Target, a gamma-glutamylcyclotransferase family protein from Chromatiales: MPLKQRVFVYGTLRAGGSNHRLLTAGRCLGTHWTEPRYTMLDCGAYPGVVMGGTHAIHGEVYQVTPRIMAQLDRLEDYPRSYDRSLLETPWGGAWIYIFRPGAMCLPTIPGGDWMRRR

Starting minibinder: VLRRRLRGLTVEELARRNPGEFRRLYRKYEREVRRRFPGEDDPAFIAAVTEKKVWRHFRLIRSLLLQ

Structure prediction before any mutation:
Amino acid sequence: MPLKQRVFVYGTLRAGGSNHRLLTAGRCLGTHWTEPRYTMLDCGAYPGVVMGGTHAIHGEVYQVTPRIMAQLDRLEDYPRSYDRSLLETPWGGAWIYIFRPGAMCLPTIPGGDWMRRR
Amino acid sequence: VLRRRLRGLTVEELARRNPGEFRRLYRKYEREVRRRFPGEDDPAFIAAVTEKKVWRHFRLIRSLLLQ
């Protein structure tokens, strides 16, 4: 059984983000824009991506160990605050964390790129 | 006018306008997070999880203000 997984990160885990240190033992495979079927929401100091809408999301794909994946699940409070879905990337399938906004109406981030939101 | 101004208010700006409440909630949630992860010795990880809980709290406040 393969023990390594791929994760697509689009927020504070990206290079230069406040939580990127959790990925330093992983391997960056490259940057990627998703197909335009998402919406990026402003959750306060971090984004949340939801299914549906018309935005492509800019992010980075990492190959990670099970230990790193477990830490990411804890950070994202999976499966309560975020769920996970599979996303096709040029390196194969990768997990993307899908935010659960509940009934809240949150501001959107035009362009789908957390690092260029400003 | 007020409702229009509140619609333009981001979650981050709401928290920025209320730094004392941010600190109070941070201390509250940090205790909760440490109880949930006993033995976790990475203070940056504890801080990151705690901050997400504080931001969730401000999302809820913003939602109520917009009603």

All structures and outcomes here are computed rather than measured, each effect coming from a comparison of predicted interfaces.

## Step 1: Positions 37, 52 and 59

What does Phe37Tyr/Lys52Gly/Arg59Glu do to the binder?

Result: It ranks far lower than the starting design, which remains the incumbent. No reliable pose emerges. In the incumbent, Lys52 forms a salt bridge with target Glu76, and Arg59 hydrogen-bonds to target Tyr46 and the Cys43 backbone. Removing one side chain and reversing the other's charge plausibly disrupts both sites.

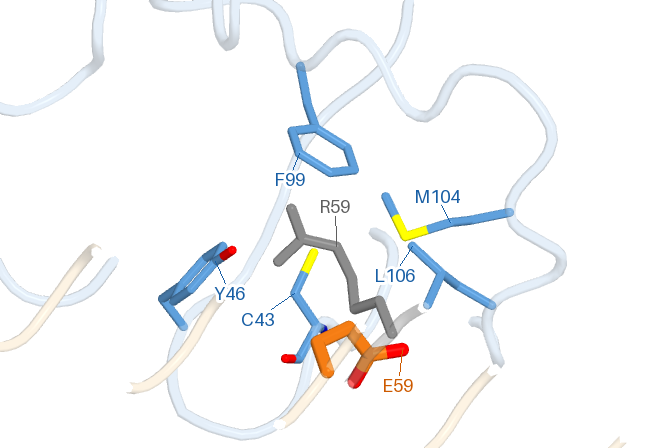
Arg59Glu near target Cys43, Tyr46 and Met104, with the old side chain gray, the new one orange and target residues blue. Here and below, any dashes link polar atoms that lie close in one sampled model; a bond that most other predictions lack is treated as absent in the text.

## Step 2: Positions 37, 59 and 62

How does Phe37Tyr/Arg59Phe/Arg62Lys fare?

Result: Predicted binding is greatly reduced, and the incumbent stays. Phe59 keeps arginine's packing against target Met104 and Leu106 but cannot make its hydrogen bonds. Lys62 loses Arg62's hydrogen bond to the target's Cys105 backbone and its contact with Pro107. Leaving this loop without those polar anchors may be the cost.

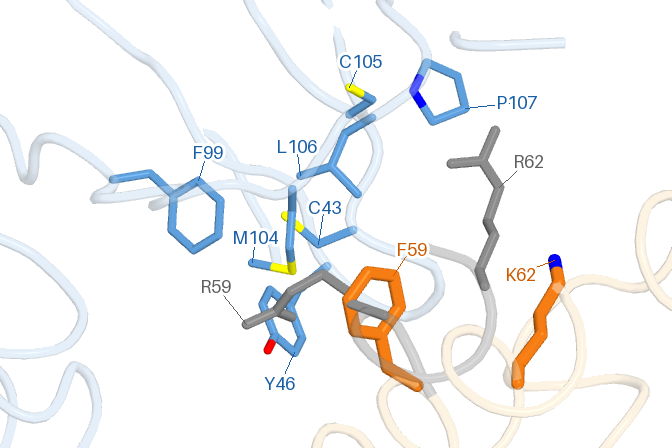
Arg59Phe/Arg62Lys beside target Cys43, Met104, Cys105 and Pro107.

## Step 3: Positions 55 and 63

What follows from Trp55Leu/Ser63Arg?

Result: The pair is predicted to be very harmful and is dropped. The model cannot place this binder with confidence. The incumbent's Trp55 lies against target Gly44, Ala45 and Tyr46, a surface leucine may be too small to cover, though the arginine replacing Ser63 beside target Met104 could also contribute.

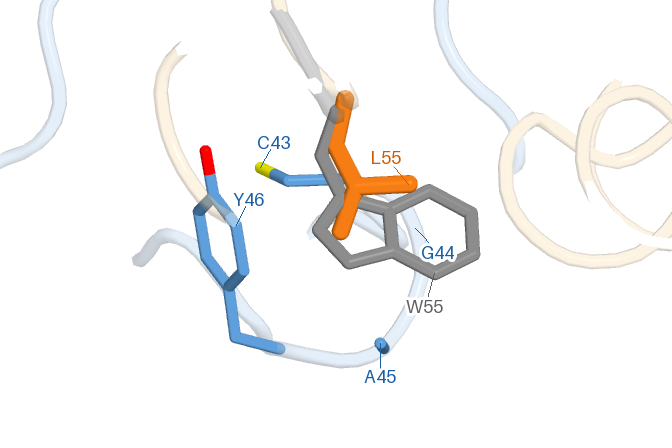
Trp55Leu near target Gly44, Ala45 and Tyr46, with the variant laid onto the incumbent's pose.

## Step 4: Positions 11 and 45

What is the effect of Val11Ser/Phe45Leu?

Result: It ranks lower and is discarded. Small, polar Ser11 only grazes target Cys43 and Gly44, where valine packs. Leu45 retains phenylalanine's contacts with target Leu22, Arg74 and Leu75, but the binder's Asp42 loses its salt bridge to target Arg21. Looser packing and that lost charge pair may both matter.

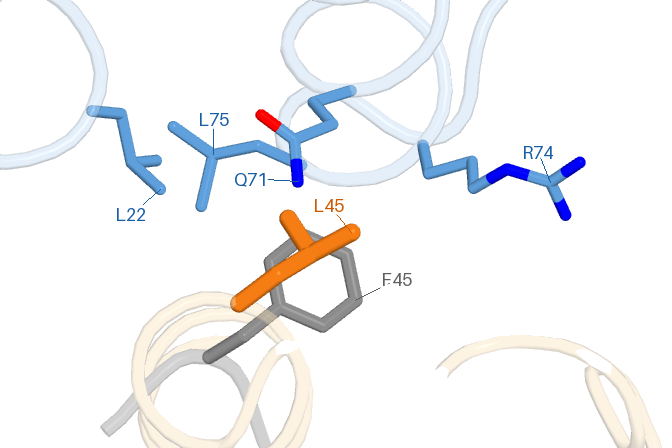
Phe45Leu among target Leu22, Gln71, Arg74 and Leu75.

## Step 5: Positions 59 and 63

How does Arg59Phe/Ser63Tyr compare?

Result: It is predicted to boost binding and becomes the incumbent. Phe59 packs against target Cys43, Gly44, Met104 and Leu106. Tyr63 extends serine's contact with target Met104 to Leu106 and hydrogen-bonds to the Cys105 backbone. Aromatic rings appear to suit this greasy patch. Since Arg59Phe also occurs in step 2, its value probably depends on its neighbours.

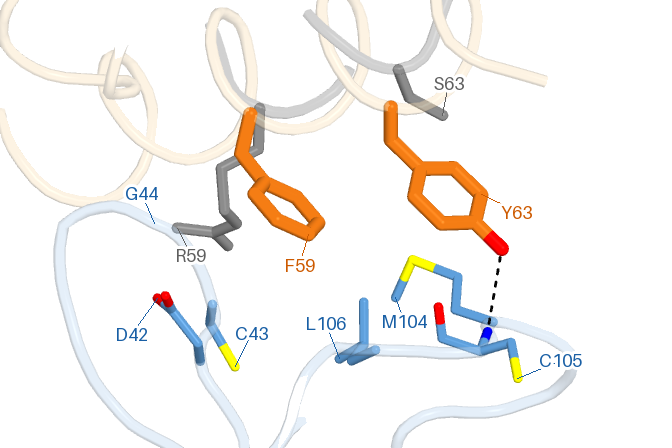
Arg59Phe/Ser63Tyr at target Cys43, Met104, Cys105 and Leu106, with the old binder laid onto the new pose.

## Step 6: Positions 44 and 45

What does Ala44Glu/Phe45Val bring?

Result: Predicted binding is improved, and both changes carry forward. Where alanine hardly reaches the target, Glu44 forms a salt bridge with its Arg21, as the binder's Glu51 now does too. Val45 keeps phenylalanine's contact with target Gln71, while the binder's Val49 takes over packing against target Arg74. Acids around the positive Arg21 are a likely source of the gain.

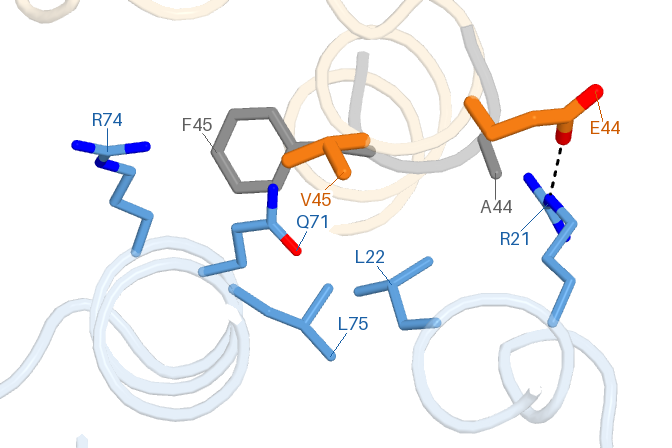
Ala44Glu/Phe45Val near target Arg21, Gln71 and Arg74.

## Step 7: Positions 53, 56 and 63

What happens with Lys53Arg/Arg56Lys/Tyr63Arg?

Result: The variant ranks lower and is set aside. Arg53 gains a salt bridge to target Asp77, and Lys56 a hydrogen bond to target Ser81. However, Arg63 lacks tyrosine's bond to the target's Cys105 backbone, and the binder's Phe59 and Leu60 lose their packing on target Met104. Those losses seem to outweigh the gains.

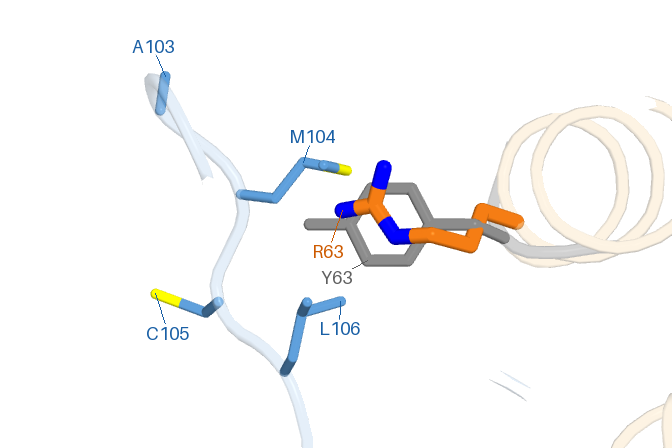
Tyr63Arg beside target Met104, Cys105 and Leu106.

## Step 8: Positions 1, 37 and 53

Where does Val1Met/Phe37Tyr/Lys53Arg rank?

Result: It ranks higher, giving a new incumbent. Lys53 has no stable partner, whereas Arg53 pairs with target Asp77 and hydrogen-bonds to the backbone of target Arg74 and Leu75. Arginine's branched tip can serve several acceptors at once, making it the likeliest contributor. Met1 makes no lasting contact, and Tyr37 rests on target Arg74 as phenylalanine does.

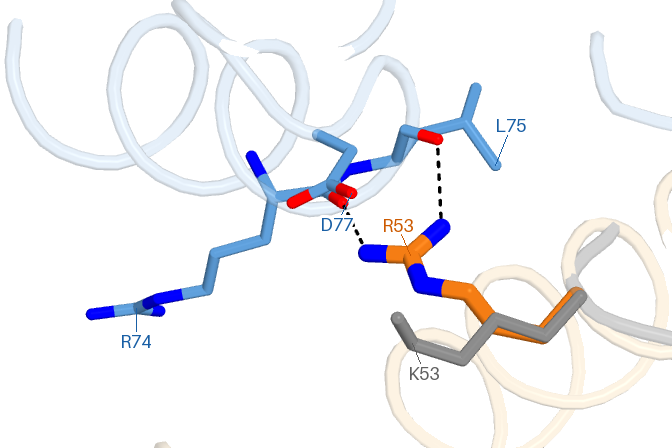
Lys53Arg beside target Arg74, Leu75 and Asp77.

## Step 9: Positions 53 and 63

What comes of Arg53Tyr/Tyr63Val?

Result: The pair is predicted to diminish binding and is not kept. Tyr53 still hydrogen-bonds to the target's Arg74 backbone but loses the Leu75 bond and, being neutral, the Asp77 salt bridge. The short Val63 touches target Met104 while giving up Cys105 and Leu106. Either loss could explain the decline.

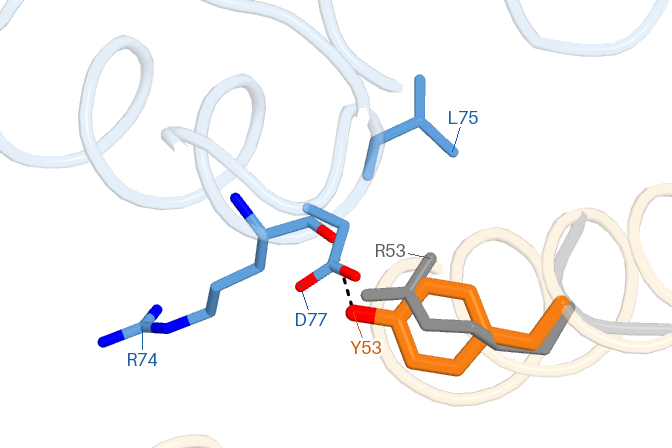
Arg53Tyr near target Arg74, Leu75 and Asp77.

## Step 10: Positions 40, 60 and 63

How does the binder respond to Glu40Arg/Leu60Met/Tyr63Ile?

Result: Predicted binding is sharply reduced, so the incumbent stands. Glu40 pairs with target Arg74 and hydrogen-bonds to target Gln71; arginine does neither and is probably repelled by this basic helix. Met60 preserves the contact with target Met104, but Ile63 merely brushes target Leu106.

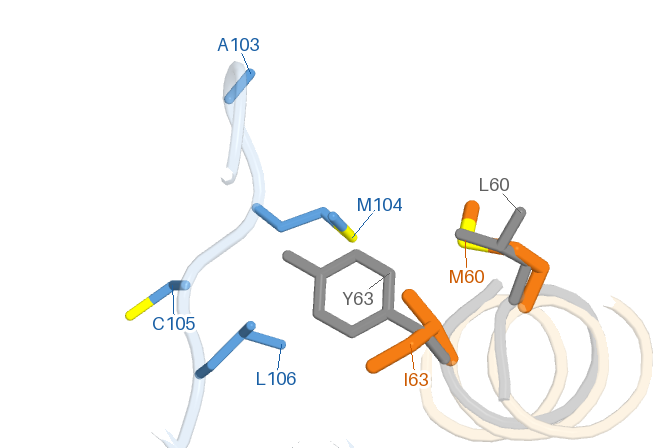
Leu60Met/Tyr63Ile near target Met104, Cys105 and Leu106.

## Step 11: Positions 36, 37 and 63

What does Arg36Leu/Tyr37Trp/Tyr63Ala do?

Result: It is predicted to be harmful and is rejected. Leu36 removes a like-charge encounter with target Arg80 but also a salt bridge to target Asp77. Trp37 still lies on target Arg74, though the binder's Arg53 loses its backbone bonds there. Ala63 scarcely reaches target Met104, presumably leaving tyrosine's patch exposed.

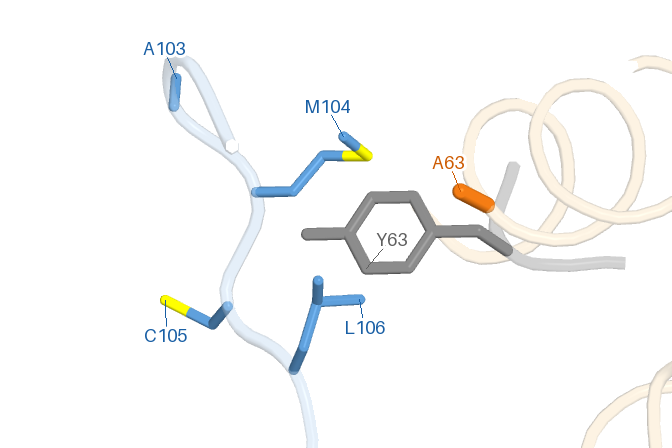
Tyr63Ala beside target Met104, Cys105 and Leu106.

## Step 12: Positions 48, 51 and 60

How does Ala48Ser/Glu51Ile/Leu60Phe turn out?

Result: It ranks much lower, and the incumbent is retained. Ser48 loses alanine's packing on target Leu22, Ile51 cannot form glutamate's salt bridge to target Arg21, and Phe60 leaves target Met104. The whole binder shifts, so individual causes are hard to separate.

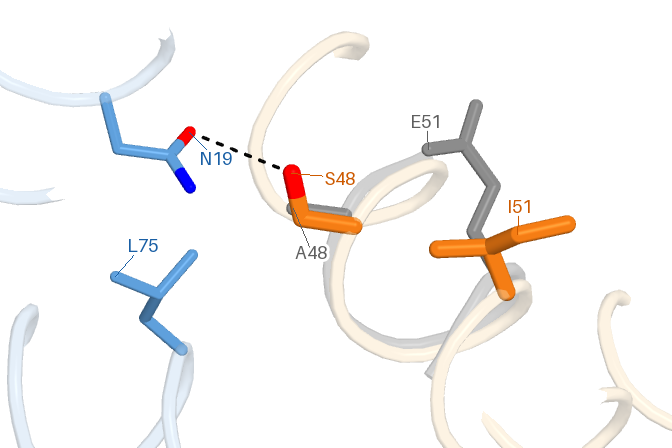
Ala48Ser/Glu51Ile with target Asn19 and Leu75, the old binder laid onto the new pose.

## Step 13: Positions 40 and 63

What is predicted for Glu40Gln/Tyr63Leu?

Result: Predicted binding is reduced, and neither change is kept. Gln40 has glutamate's shape without its charge and makes only glancing contact with target Gln71 and Arg74. Leu63 packs on target Met104 and Leu106 but has no hydroxyl to offer the Cys105 backbone. Shape and greasiness alone seem insufficient.

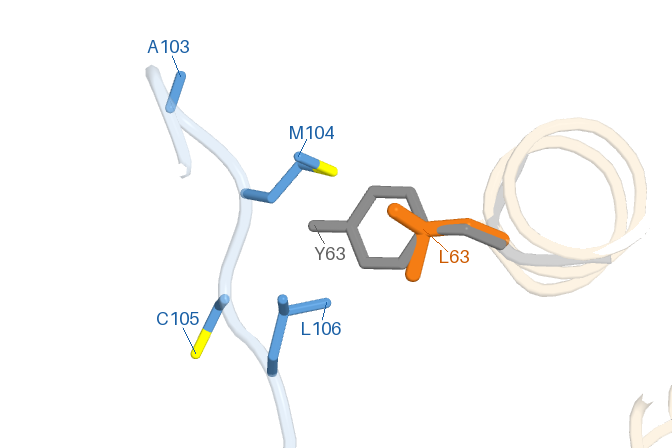
Tyr63Leu against target Met104 and Leu106, near Cys105.

## Step 14: Positions 45 and 52

What follows from Val45Leu/Lys52Trp?

Result: The variant ranks far below the incumbent and is dropped, with no dependable pose. Lys52 lays its slender chain against target Tyr46 and Leu75 and pairs with target Glu76. Bulky, neutral tryptophan probably suits that site poorly, although enlarging Val45 beside target Gln71 may contribute.

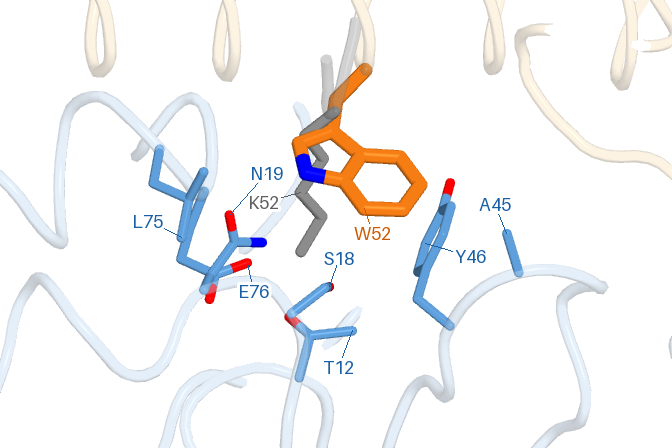
Lys52Trp near target Tyr46, Leu75 and Glu76.

## Step 15: Positions 37 and 42

What is the effect of Tyr37Phe/Asp42Arg?

Result: The pair is predicted to be harmless, ranking about level, and the incumbent stays. Either ring at 37 packs on target Arg74. Unlike the barely engaged aspartate, Arg42 hydrogen-bonds to target Gln71 and the Arg21 backbone, but the binder's Glu44 loses its salt bridge to that arginine. Gains and losses may cancel.

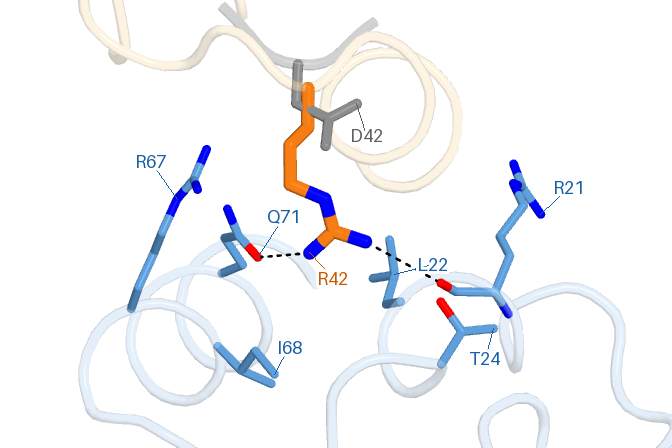
Asp42Arg among target Arg21, Arg67 and Gln71.

## Step 16: Positions 52 and 63

How does Lys52Glu/Tyr63Met fare?

Result: It is predicted to diminish binding greatly and is discarded. Glu52 finds a hydrogen bond to target Asn19 but loses the Glu76 salt bridge, likely facing repulsion instead. Both it and the binder's Trp55 lose their packing on target Tyr46. Of tyrosine's target partners, Met63 keeps only Leu106.

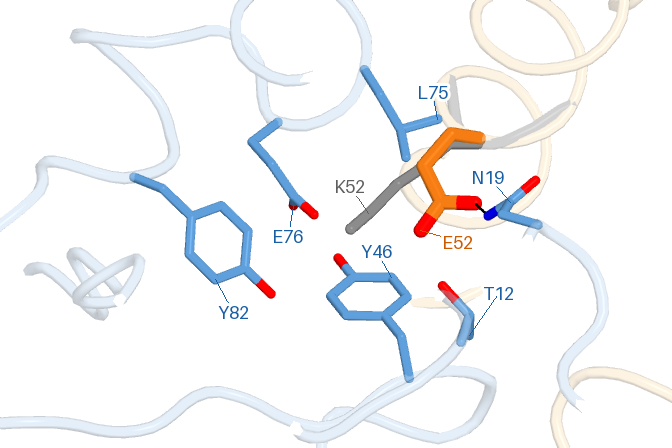
Lys52Glu near target Asn19, Tyr46, Leu75 and Glu76.

## Step 17: Positions 51 and 63

What happens with Glu51Lys/Tyr63Ile?

Result: This variant ranks lower and is not adopted. Lys51 carries the same charge as target Arg21, and the salt bridge disappears. Ile63 packs on target Leu106 but misses Met104 and Cys105, again suggesting that an aliphatic side chain cannot do tyrosine's whole job.

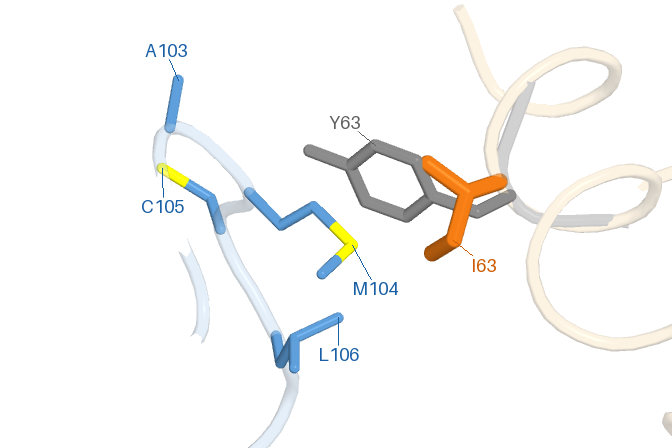
Tyr63Ile beside target Met104, Cys105 and Leu106.

## Step 18: Positions 44 and 56

What comes of Glu44Gln/Arg56Glu?

Result: The pair is predicted to be harmful, leaving the incumbent in place. Neutral Gln44 gives up the salt bridge to target Arg21. Glu56 packs on target Tyr46 but loses arginine's links to target Asp77 and Ser81, and the binder's Arg53 also loses its Asp77 salt bridge. Poorer charge matching is the likely reason.

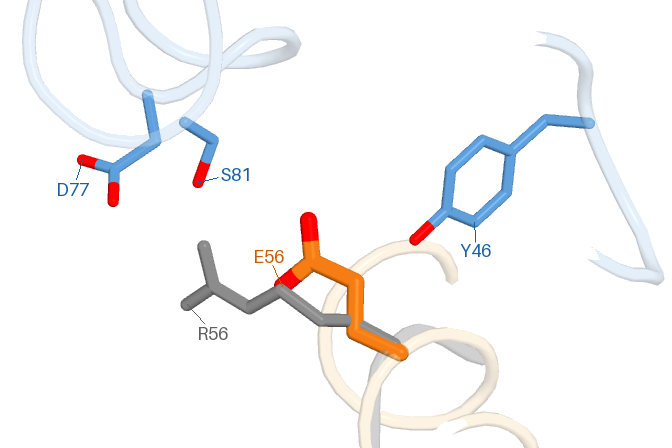
Arg56Glu near target Tyr46, Asp77 and Ser81.

## Step 19: Positions 37, 44 and 52

Where does Tyr37Leu/Glu44Leu/Lys52Trp rank?

Result: It ranks far lower and is rejected, with no convincing pose. The changes remove a ring from target Arg74 and the charges that pair with target Arg21 and Glu76. The shared Lys52Trp makes position 52 a suspect here and in step 14, though it is never changed alone.

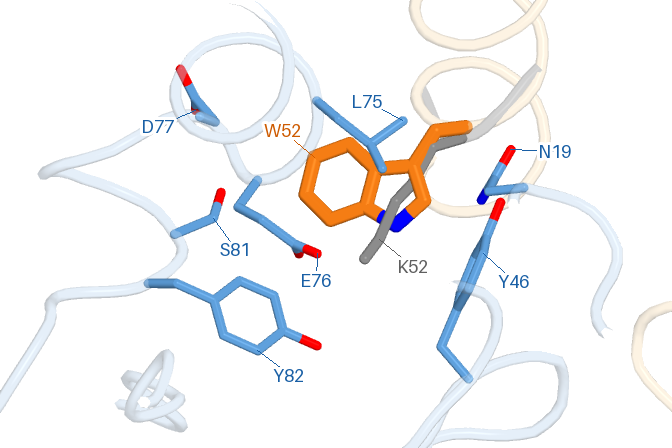
Lys52Trp beside target Tyr46, Leu75 and Glu76.

## What the target wants

The best design is the incumbent from step 8, carrying Val1Met/Phe37Tyr/Ala44Glu/Phe45Val/Lys53Arg/Arg59Phe/Ser63Tyr. It ranks far above the start and has a confidently predicted interface.

Its sequence: MLRRRLRGLTVEELARRNPGEFRRLYRKYEREVRRRYPGEDDPEVIAAVTEKRVWRHFFLIRYLLLQ

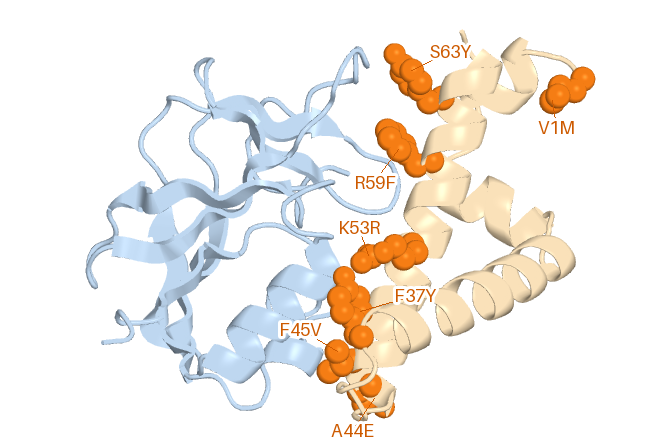
The final complex, with the target pale blue, the binder pale orange and side chains that differ from the start as orange spheres.

Because every step combines changes, preferences at single positions are inferences. The predictions favor a binder whose helix spanning positions 44 to 63 carries most of the interface. At one end, they favor Trp55 against target Ala45 and Tyr46, with Phe59, Leu60 and Tyr63 covering the target's Met104 and Leu106 patch. Tyrosine at 63 adds a hydrogen bond to the target's Cys105 backbone that none of its replacements makes.

In the middle, they favor slender, positive Lys52 for target Glu76, and arginines at 53 and 56 for target Asp77. At the other end, they favor glutamates at 44 and 51 for target Arg21 and at 40 for target Arg74, with compact nonpolar residues at 45, 48 and 49. Position 37 appears to accept phenylalanine or tyrosine.

The predictions argue against neutralizing or reversing these charges, against replacing Lys52 with a tiny, bulky or acidic residue, and against trading the rings at 55 and 63 for nonaromatic side chains.